Engineer: The target is an MmcQ/YjbR family DNA-binding protein from Actinomycetota.

Target sequence: MGPIEKAIRGSCSDGMRLSTPTGRGEFSIARVDSKGIVLLLGAKEAWTPLPWSCIEGVGAFLAPREWVPIGSKYETTADARTLDGYLKGYMKRATAGWVAAVLERAGVIEIDRSRPARVRLR

Starting minibinder: SRALRREFDRLSDEFWAIFLGALPADARLDDPGGDYPFWYYKDAAGRDRVARVPKSLVRRLRDLFRALRAQ

Modelled complex:
């Protein structure tokens, strides 16, 4: 079990609700288990799987960096310097804001809520 | 609600088995949309994959989650 999986499974559970980094919306964690985490995103509660291999790679991505922008919310754009661009290398879906909220809840990252919002490992 | 939880857990395991057993990304999938009827992702070995999970399974899982939340 990787360190980020351990942190998330120690602080998050099925049914937990979290706020987006902007605070303008909420989302649910549908499932936390040995395979990954599933989020329910948006008004439609889109079933959004994120295997642990994707999540654990965020640590290695952020480790040599200081503040990293969360990045685009749009499906069709990716900037490799952002959390969004990194995550799209593992999952072809815009998930960075919600993943950042989960990682902050788990104590893995700090979020600077300036415009643009940025994250760093704690 | 023990029965609902057991069903949700069972179908969650089925979901992950299909998702993680997914085809190489060059497999052609003809699914014009909906609630993520398939996902492109990179596996732990770095290989590009495409998961095609039945929409009915995803819908059932979401309905079970909502039922569990409502109780």
């Amino acid at each position: 079990m990787g360190p980020i999986e351990k942190a998330i499974r120690g602080s998050c559970s099925d049914g937990m609700r979290l706020s987006t980094p902007t605070g303008r919306g909420e989302f649910s964690i549908a499932r936390v288990d040995s395979k990954g985490i599933v989020l329910l995103l948006g008004a439609k509660e889109a079933w959004t799987p994120l295997p642990w291999s994707c999540i654990e790679g965020v640590g290695a991505f952020l480790a040599p960096r200081e503040w990293v922008p969360i990045g685009s919310k749009y499906e069709t754009t990716a900037d490799a310097r952002t959390l969004d661009g990194y995550l799209k290398g593992y999952m072809k879906r815009a998930t960075a804001g919600w993943v950042a909220a989960v990682l902050e809840r788990a104590g893995v990252i700090e979020i600077d809520r300036s415009r643009p919002a940025r994250v760093r490992l704690r | 609600s023990r029965a609902l939880r057991r069903e949700f857990d069972r179908l969650s395991d089925e979901f992950w088995a299909i998702f993680l057993g997914a085809l190489p990304a060059d497999a052609r999938l003809d699914d014009p949309g909906g609630d993520y009827p398939f996902w492109y992702y990179k596996d732990a070995a770095g290989r590009d994959r495409v998961a095609r999970v039945p929409k009915s399974l995803v819908r059932r899982l979401r309905d079970l989650f909502r039922a569990l939340r409502a109780q």

Analyst: All structures and binding effects here are computed, not measured, and could be mistaken.

Engineer: Would V58D/R62N outcompete the starting baseline?

Analyst: No, it is predicted to lose. In the binder's second helix, V58 rests against target W47 and R62 against target E45. Both replacements hydrogen-bond to those residues' backbones instead, and the binder's R69 loses its salt bridge to E45. Putting a charge beside the greasy tryptophan may be costly.

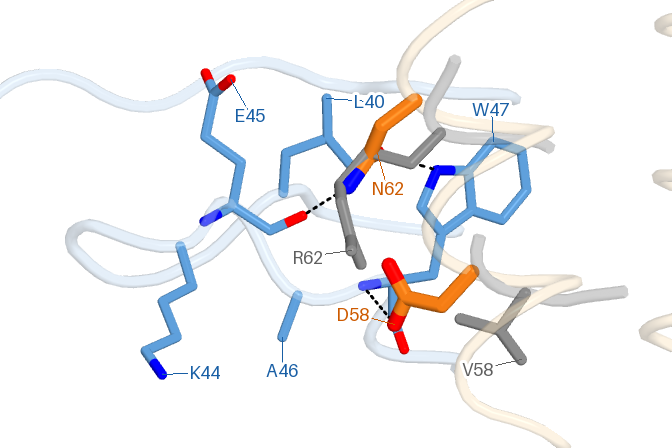
V58D/R62N near target E45 and W47, with old side chains gray, new ones orange and target residues blue. The close-ups each come from a single predicted structure, whose polar contacts are dashed; the text follows the consensus of the predictions, so the two can differ.

Engineer: Is R5Y enhancing, neutral or detrimental for affinity?

Analyst: Strongly detrimental, by prediction. R5, in the first helix, forms a salt bridge with target D14 that tyrosine cannot make. The variant has no reliable placement, so its contacts are unknown.

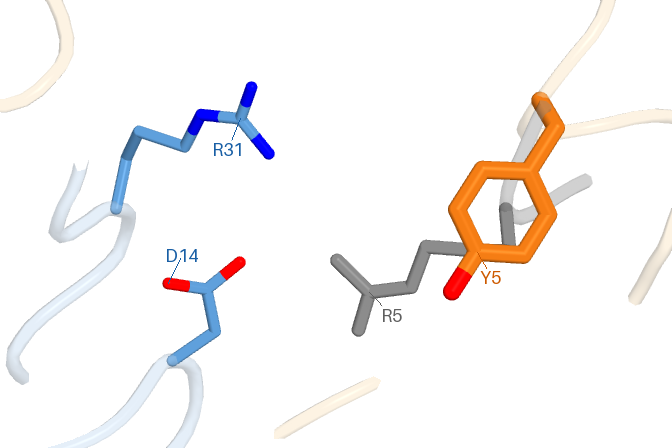
R5Y overlaid on the earlier pose, near target D14 and R31.

Engineer: Does R5K/F15D compromise recognition?

Analyst: Yes, predicted recognition suffers severely. Lysine keeps the charge facing target D14, but aspartate replaces a first-helix ring lying against target W47 and P49. That nonpolar patch seems a poor home for a carboxylate, though the pose is uncertain and either mutation could contribute.

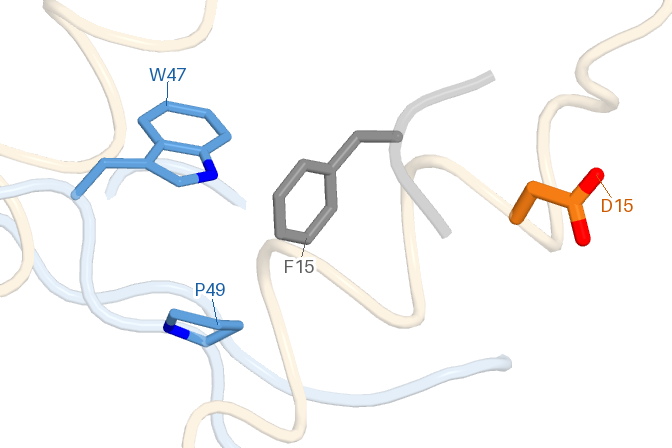
F15D overlaid on the earlier pose, near target W47 and P49.

Engineer: How does A44R affect the bound state?

Analyst: It is essentially unaltered in the model. This loop alanine only grazes target S53. Arginine makes fuller contact, to no evident benefit.

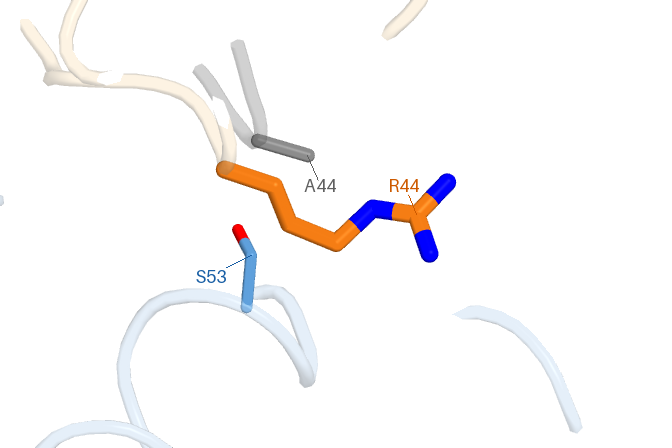
A44R beside target S53.

Engineer: Would R28P/F38I outcompete the baseline?

Analyst: Yes, it is expected to, and it becomes the baseline. Neither loop position 28 nor strand position 38 holds a steady target contact before or after, so their contacts don't explain the gain. Proline might stiffen the loop, or isoleucine favor the strand.

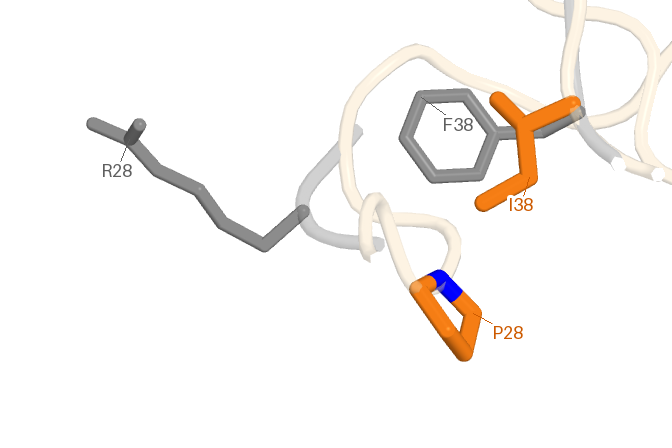
R28P/F38I, with no target residue close enough to draw.

Engineer: How would you classify F8R?

Analyst: As detrimental to predicted affinity. F8, in the first helix, lies against target R31 and W47. Arginine gives up that packing, brings like charge near R31 and pairs with target D14, while the binder's R5 and D13 lose their salt bridges. The new ion pair apparently cannot compensate.

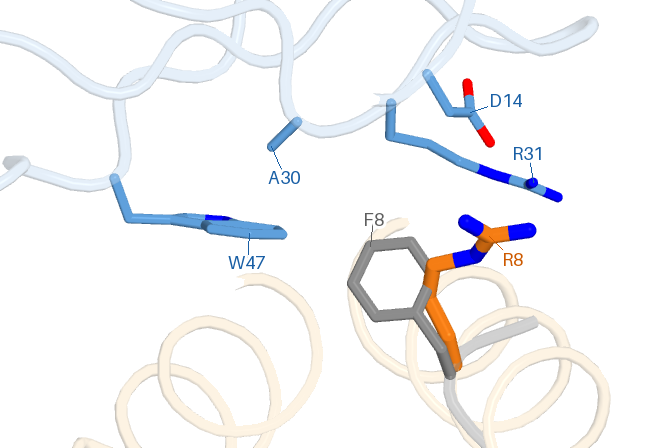
F8R near target D14, R31 and W47.

Engineer: Is recognition compromised by W16S?

Analyst: Yes, heavily, the prediction says. This first-helix tryptophan hydrogen-bonds to target D33 and covers K35, G36, V38, P49 and P51. Serine retains only K35, probably leaving a broad surface unfilled.

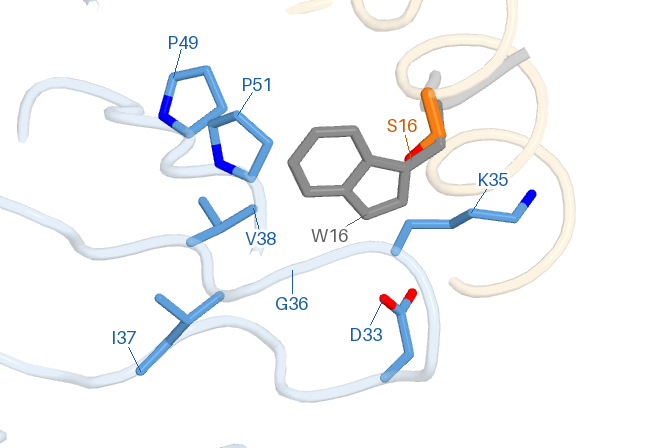
W16S near target D33, K35, V38, P49 and P51.

Engineer: What does R62A do to the bound state?

Analyst: Its computed stability hardly changes. Arginine leans on target L40 and E45, whereas alanine just brushes W47. The long side chain looks dispensable, which casts suspicion on V58D in the earlier pair, although asparagine could behave differently from alanine.

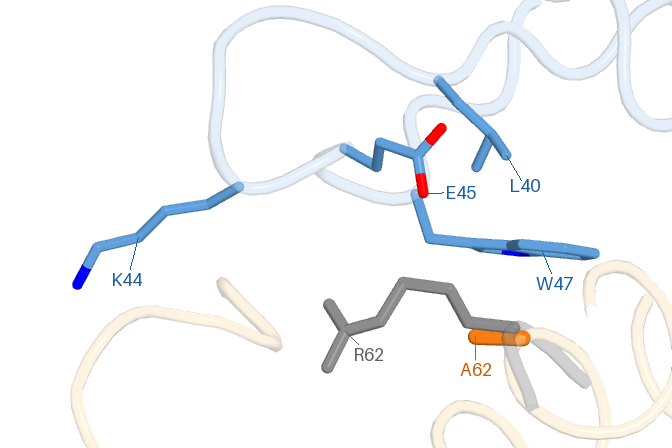
R62A near target L40, E45 and W47.

Engineer: Would P37E beat the baseline?

Analyst: Yes, it is predicted to win, and it joins R28P/F38I in the baseline. The strand proline has no steady target contact, and glutamate only skims target W47, while the binder's W39 shifts from W47 to T48. Removing proline may let the strand settle better.

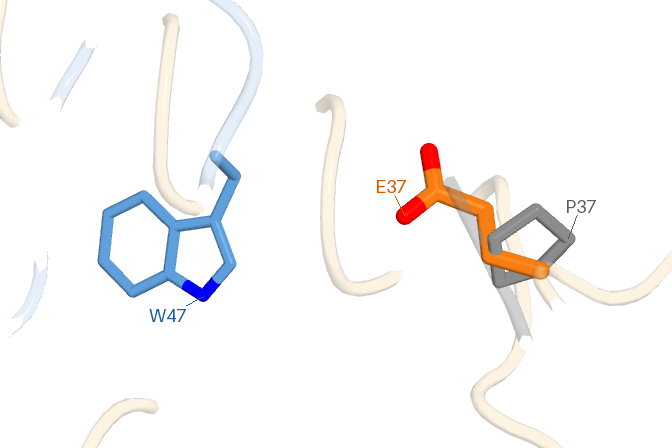
P37E near target W47.

Engineer: Is F15L enhancing, neutral or detrimental?

Analyst: Highly detrimental in the model. Leucine keeps target W47 but loses P49. The binder's D9 and S12 gain hydrogen bonds to target R31, but its strand loses contacts with target T48, M91 and R93. Hydrophobicity alone seems insufficient without the ring's reach.

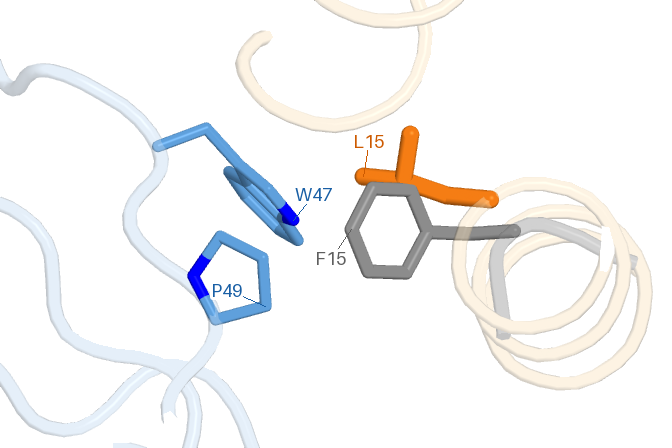
F15L beside target W47 and P49.

Engineer: Does D9L compromise recognition?

Analyst: No, predicted recognition is about the same. In the first helix, D9 forms a salt bridge with target R31 but sits near the like-charged D14. Leucine rests against R31 instead, and the binder's D13 salt bridge and W16 hydrogen bond also go. Packing and reduced repulsion may offset those losses.

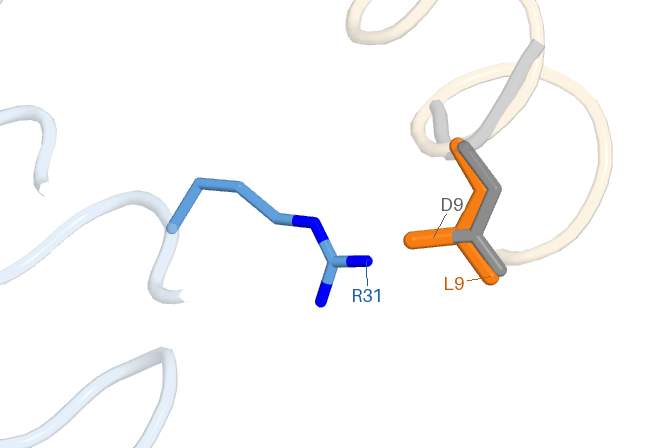
D9L beside target R31.

Engineer: How would you characterise the bound state with D9G/D43Q?

Analyst: As greatly destabilised, by prediction. Glycine removes the side chain facing target R31 and may loosen the helix, while glutamine replaces a strand aspartate that grazes target S53. No dependable pose emerges, and the effects can't be separated.

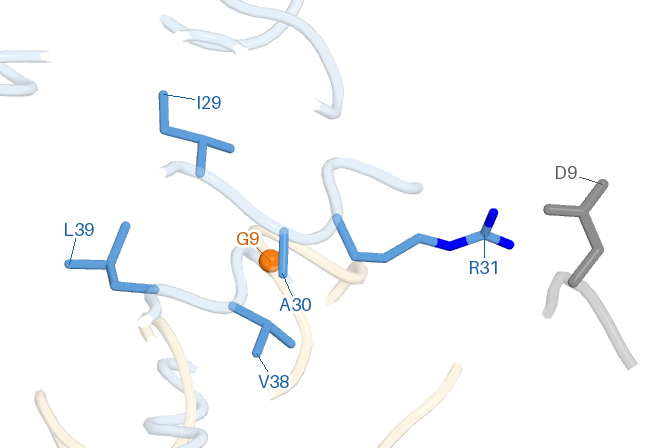
D9G overlaid on the earlier pose, near target A30, R31 and V38.

Engineer: Would R69K outcompete the baseline?

Analyst: Probably not; they are modelled as evenly matched. This second-helix position loses its salt bridge to target E45 and stays near the like-charged R17, suggesting that the bridge adds little.

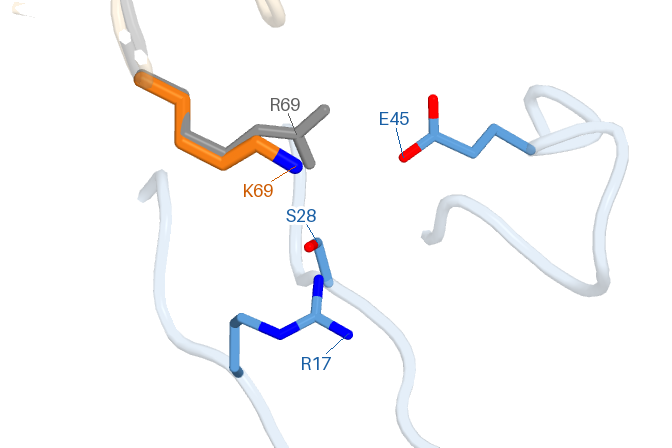
R69K near target R17, S28 and E45.

Engineer: How do you classify E37D?

Analyst: Neutral for predicted affinity. The shorter acid loses the faint touch on target W47. That fits the idea that the earlier gain comes from replacing proline, though negative charge could also help.

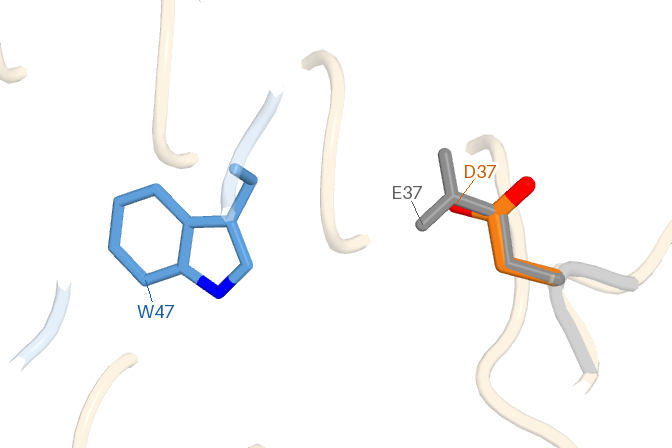
E37D near target W47.

Engineer: Does F15N/D43N impair recognition?

Analyst: Yes, a severe loss is predicted, with no trustworthy pose. A small polar group replaces the ring against target W47 and P49, and the aspartate near target S53 loses its charge. Since even leucine fares badly at 15, F15N is the likelier cause, but D43N isn't cleared.

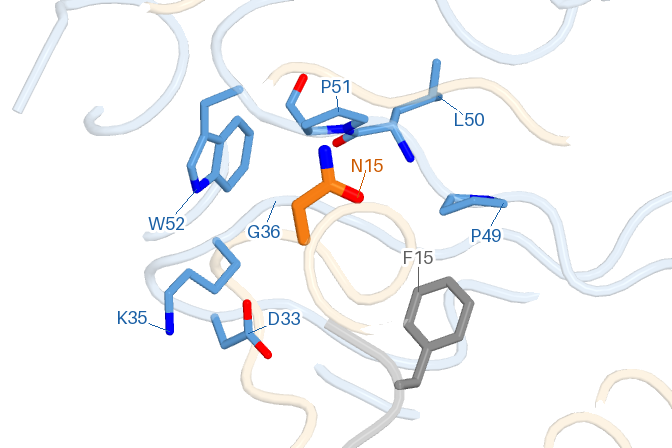
F15N overlaid on the earlier pose, near target K35, P49 and P51.

Engineer: What is the impact of L20K/Y41W on the bound state?

Analyst: The model has it sharply destabilised. First-helix L20 lies against target K35, a contact lysine loses, perhaps through repulsion. On the strand, tryptophan keeps tyrosine's contact with target M91 but not C54, and the binder's I38 loses its backbone hydrogen bond to target R93. Either mutation could be responsible.

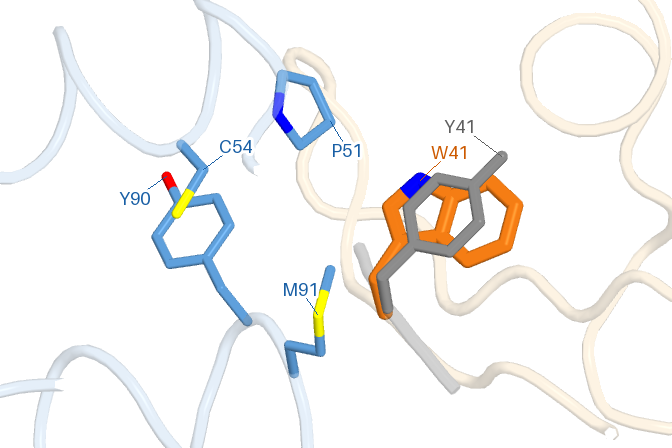
Y41W near target C54, Y90 and M91.

Engineer: Would D9I/W16V outcompete the baseline?

Analyst: No, it is expected to lose by far, and its placement is unresolved. Isoleucine removes the charge facing target R31, as the tolerated leucine does. Valine probably cannot span tryptophan's patch from target D33 to P51, and both β-branched replacements may strain the helix.

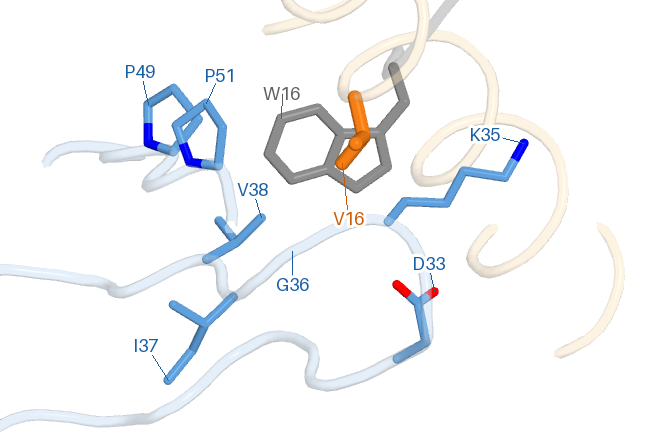
W16V near target D33, V38, P49 and P51.

Engineer: Is F8L/F65L enhancing, neutral or detrimental?

Analyst: Very detrimental to computed affinity. L8 keeps target R31 but loses W47. In the second helix, L65 keeps target A30 and L40 but loses G15 and S28. The smaller side chains cover less surface, plausibly explaining the loss, though their shares are unknown.

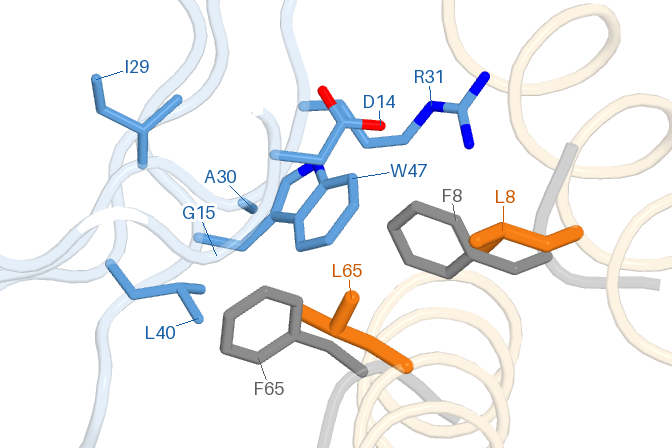
F8L/F65L near target G15, A30, R31, L40 and W47.

Engineer: Does W16Y/R69H compromise recognition?

Analyst: Yes, greatly, according to the prediction. Tyrosine keeps target K35 and V38 but loses G36, both prolines and the D33 hydrogen bond. Histidine trades the salt bridge with target E45 for contact with D14 and G15. Since R69K sheds that bridge harmlessly, the smaller ring at 16 is the stronger suspect.

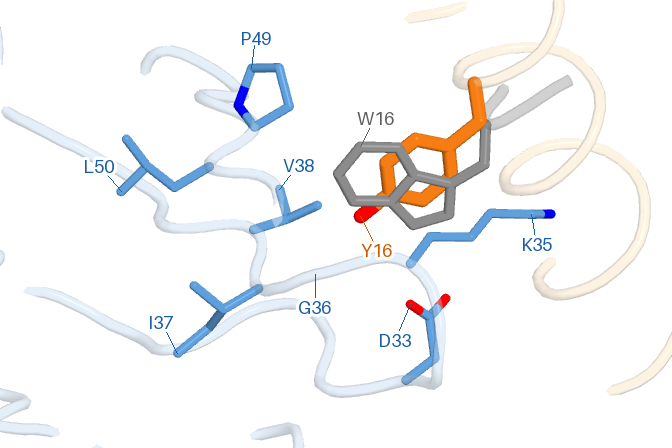
W16Y near target D33, K35, V38 and P49.

Engineer: Which design comes out best?

Analyst: R28P/P37E/F38I, predicted to bind far better than the start.

Final sequence: SRALRREFDRLSDEFWAIFLGALPADAPLDDPGGDYEIWYYKDAAGRDRVARVPKSLVRRLRDLFRALRAQ

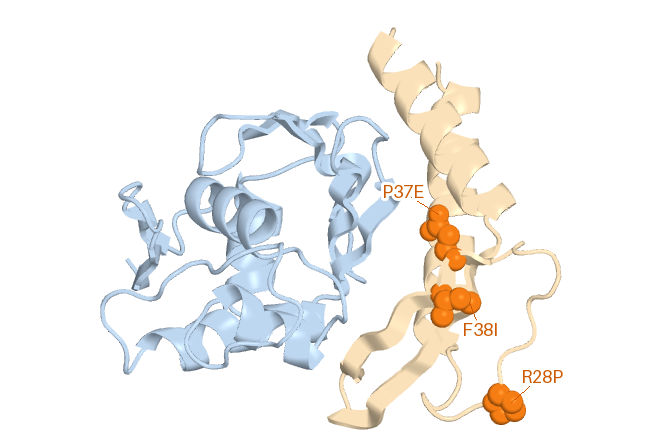
The final complex, with the target pale blue, the binder pale orange and side chains that differ from the start as orange spheres.

Engineer: What does this target want from a binder?

Analyst: The predictions favor large aromatics over the target's exposed strands: binder W16 across V38, P49 and P51, F15 against W47 and P49, and F8 against R31 and W47. With less certainty, they favor F65 over target A30 and L40, and nonpolar residues at binder positions 20 and 58. Binder R5, paired with target D14, also looks worth keeping, while positions 9, 44, 62 and 69 each tolerate a substitution.

In the modelled complex, the binder's strand makes backbone hydrogen bonds from I38, Y40 and K42 to target R93, K92 and Y90, with its W39 and Y41 against target M91. The predictions favor an acid over proline just before it, at 37, along with the P28/I38 pair. They disfavor shrinking the aromatic anchors or trading their packing for charges and hydrogen bonds.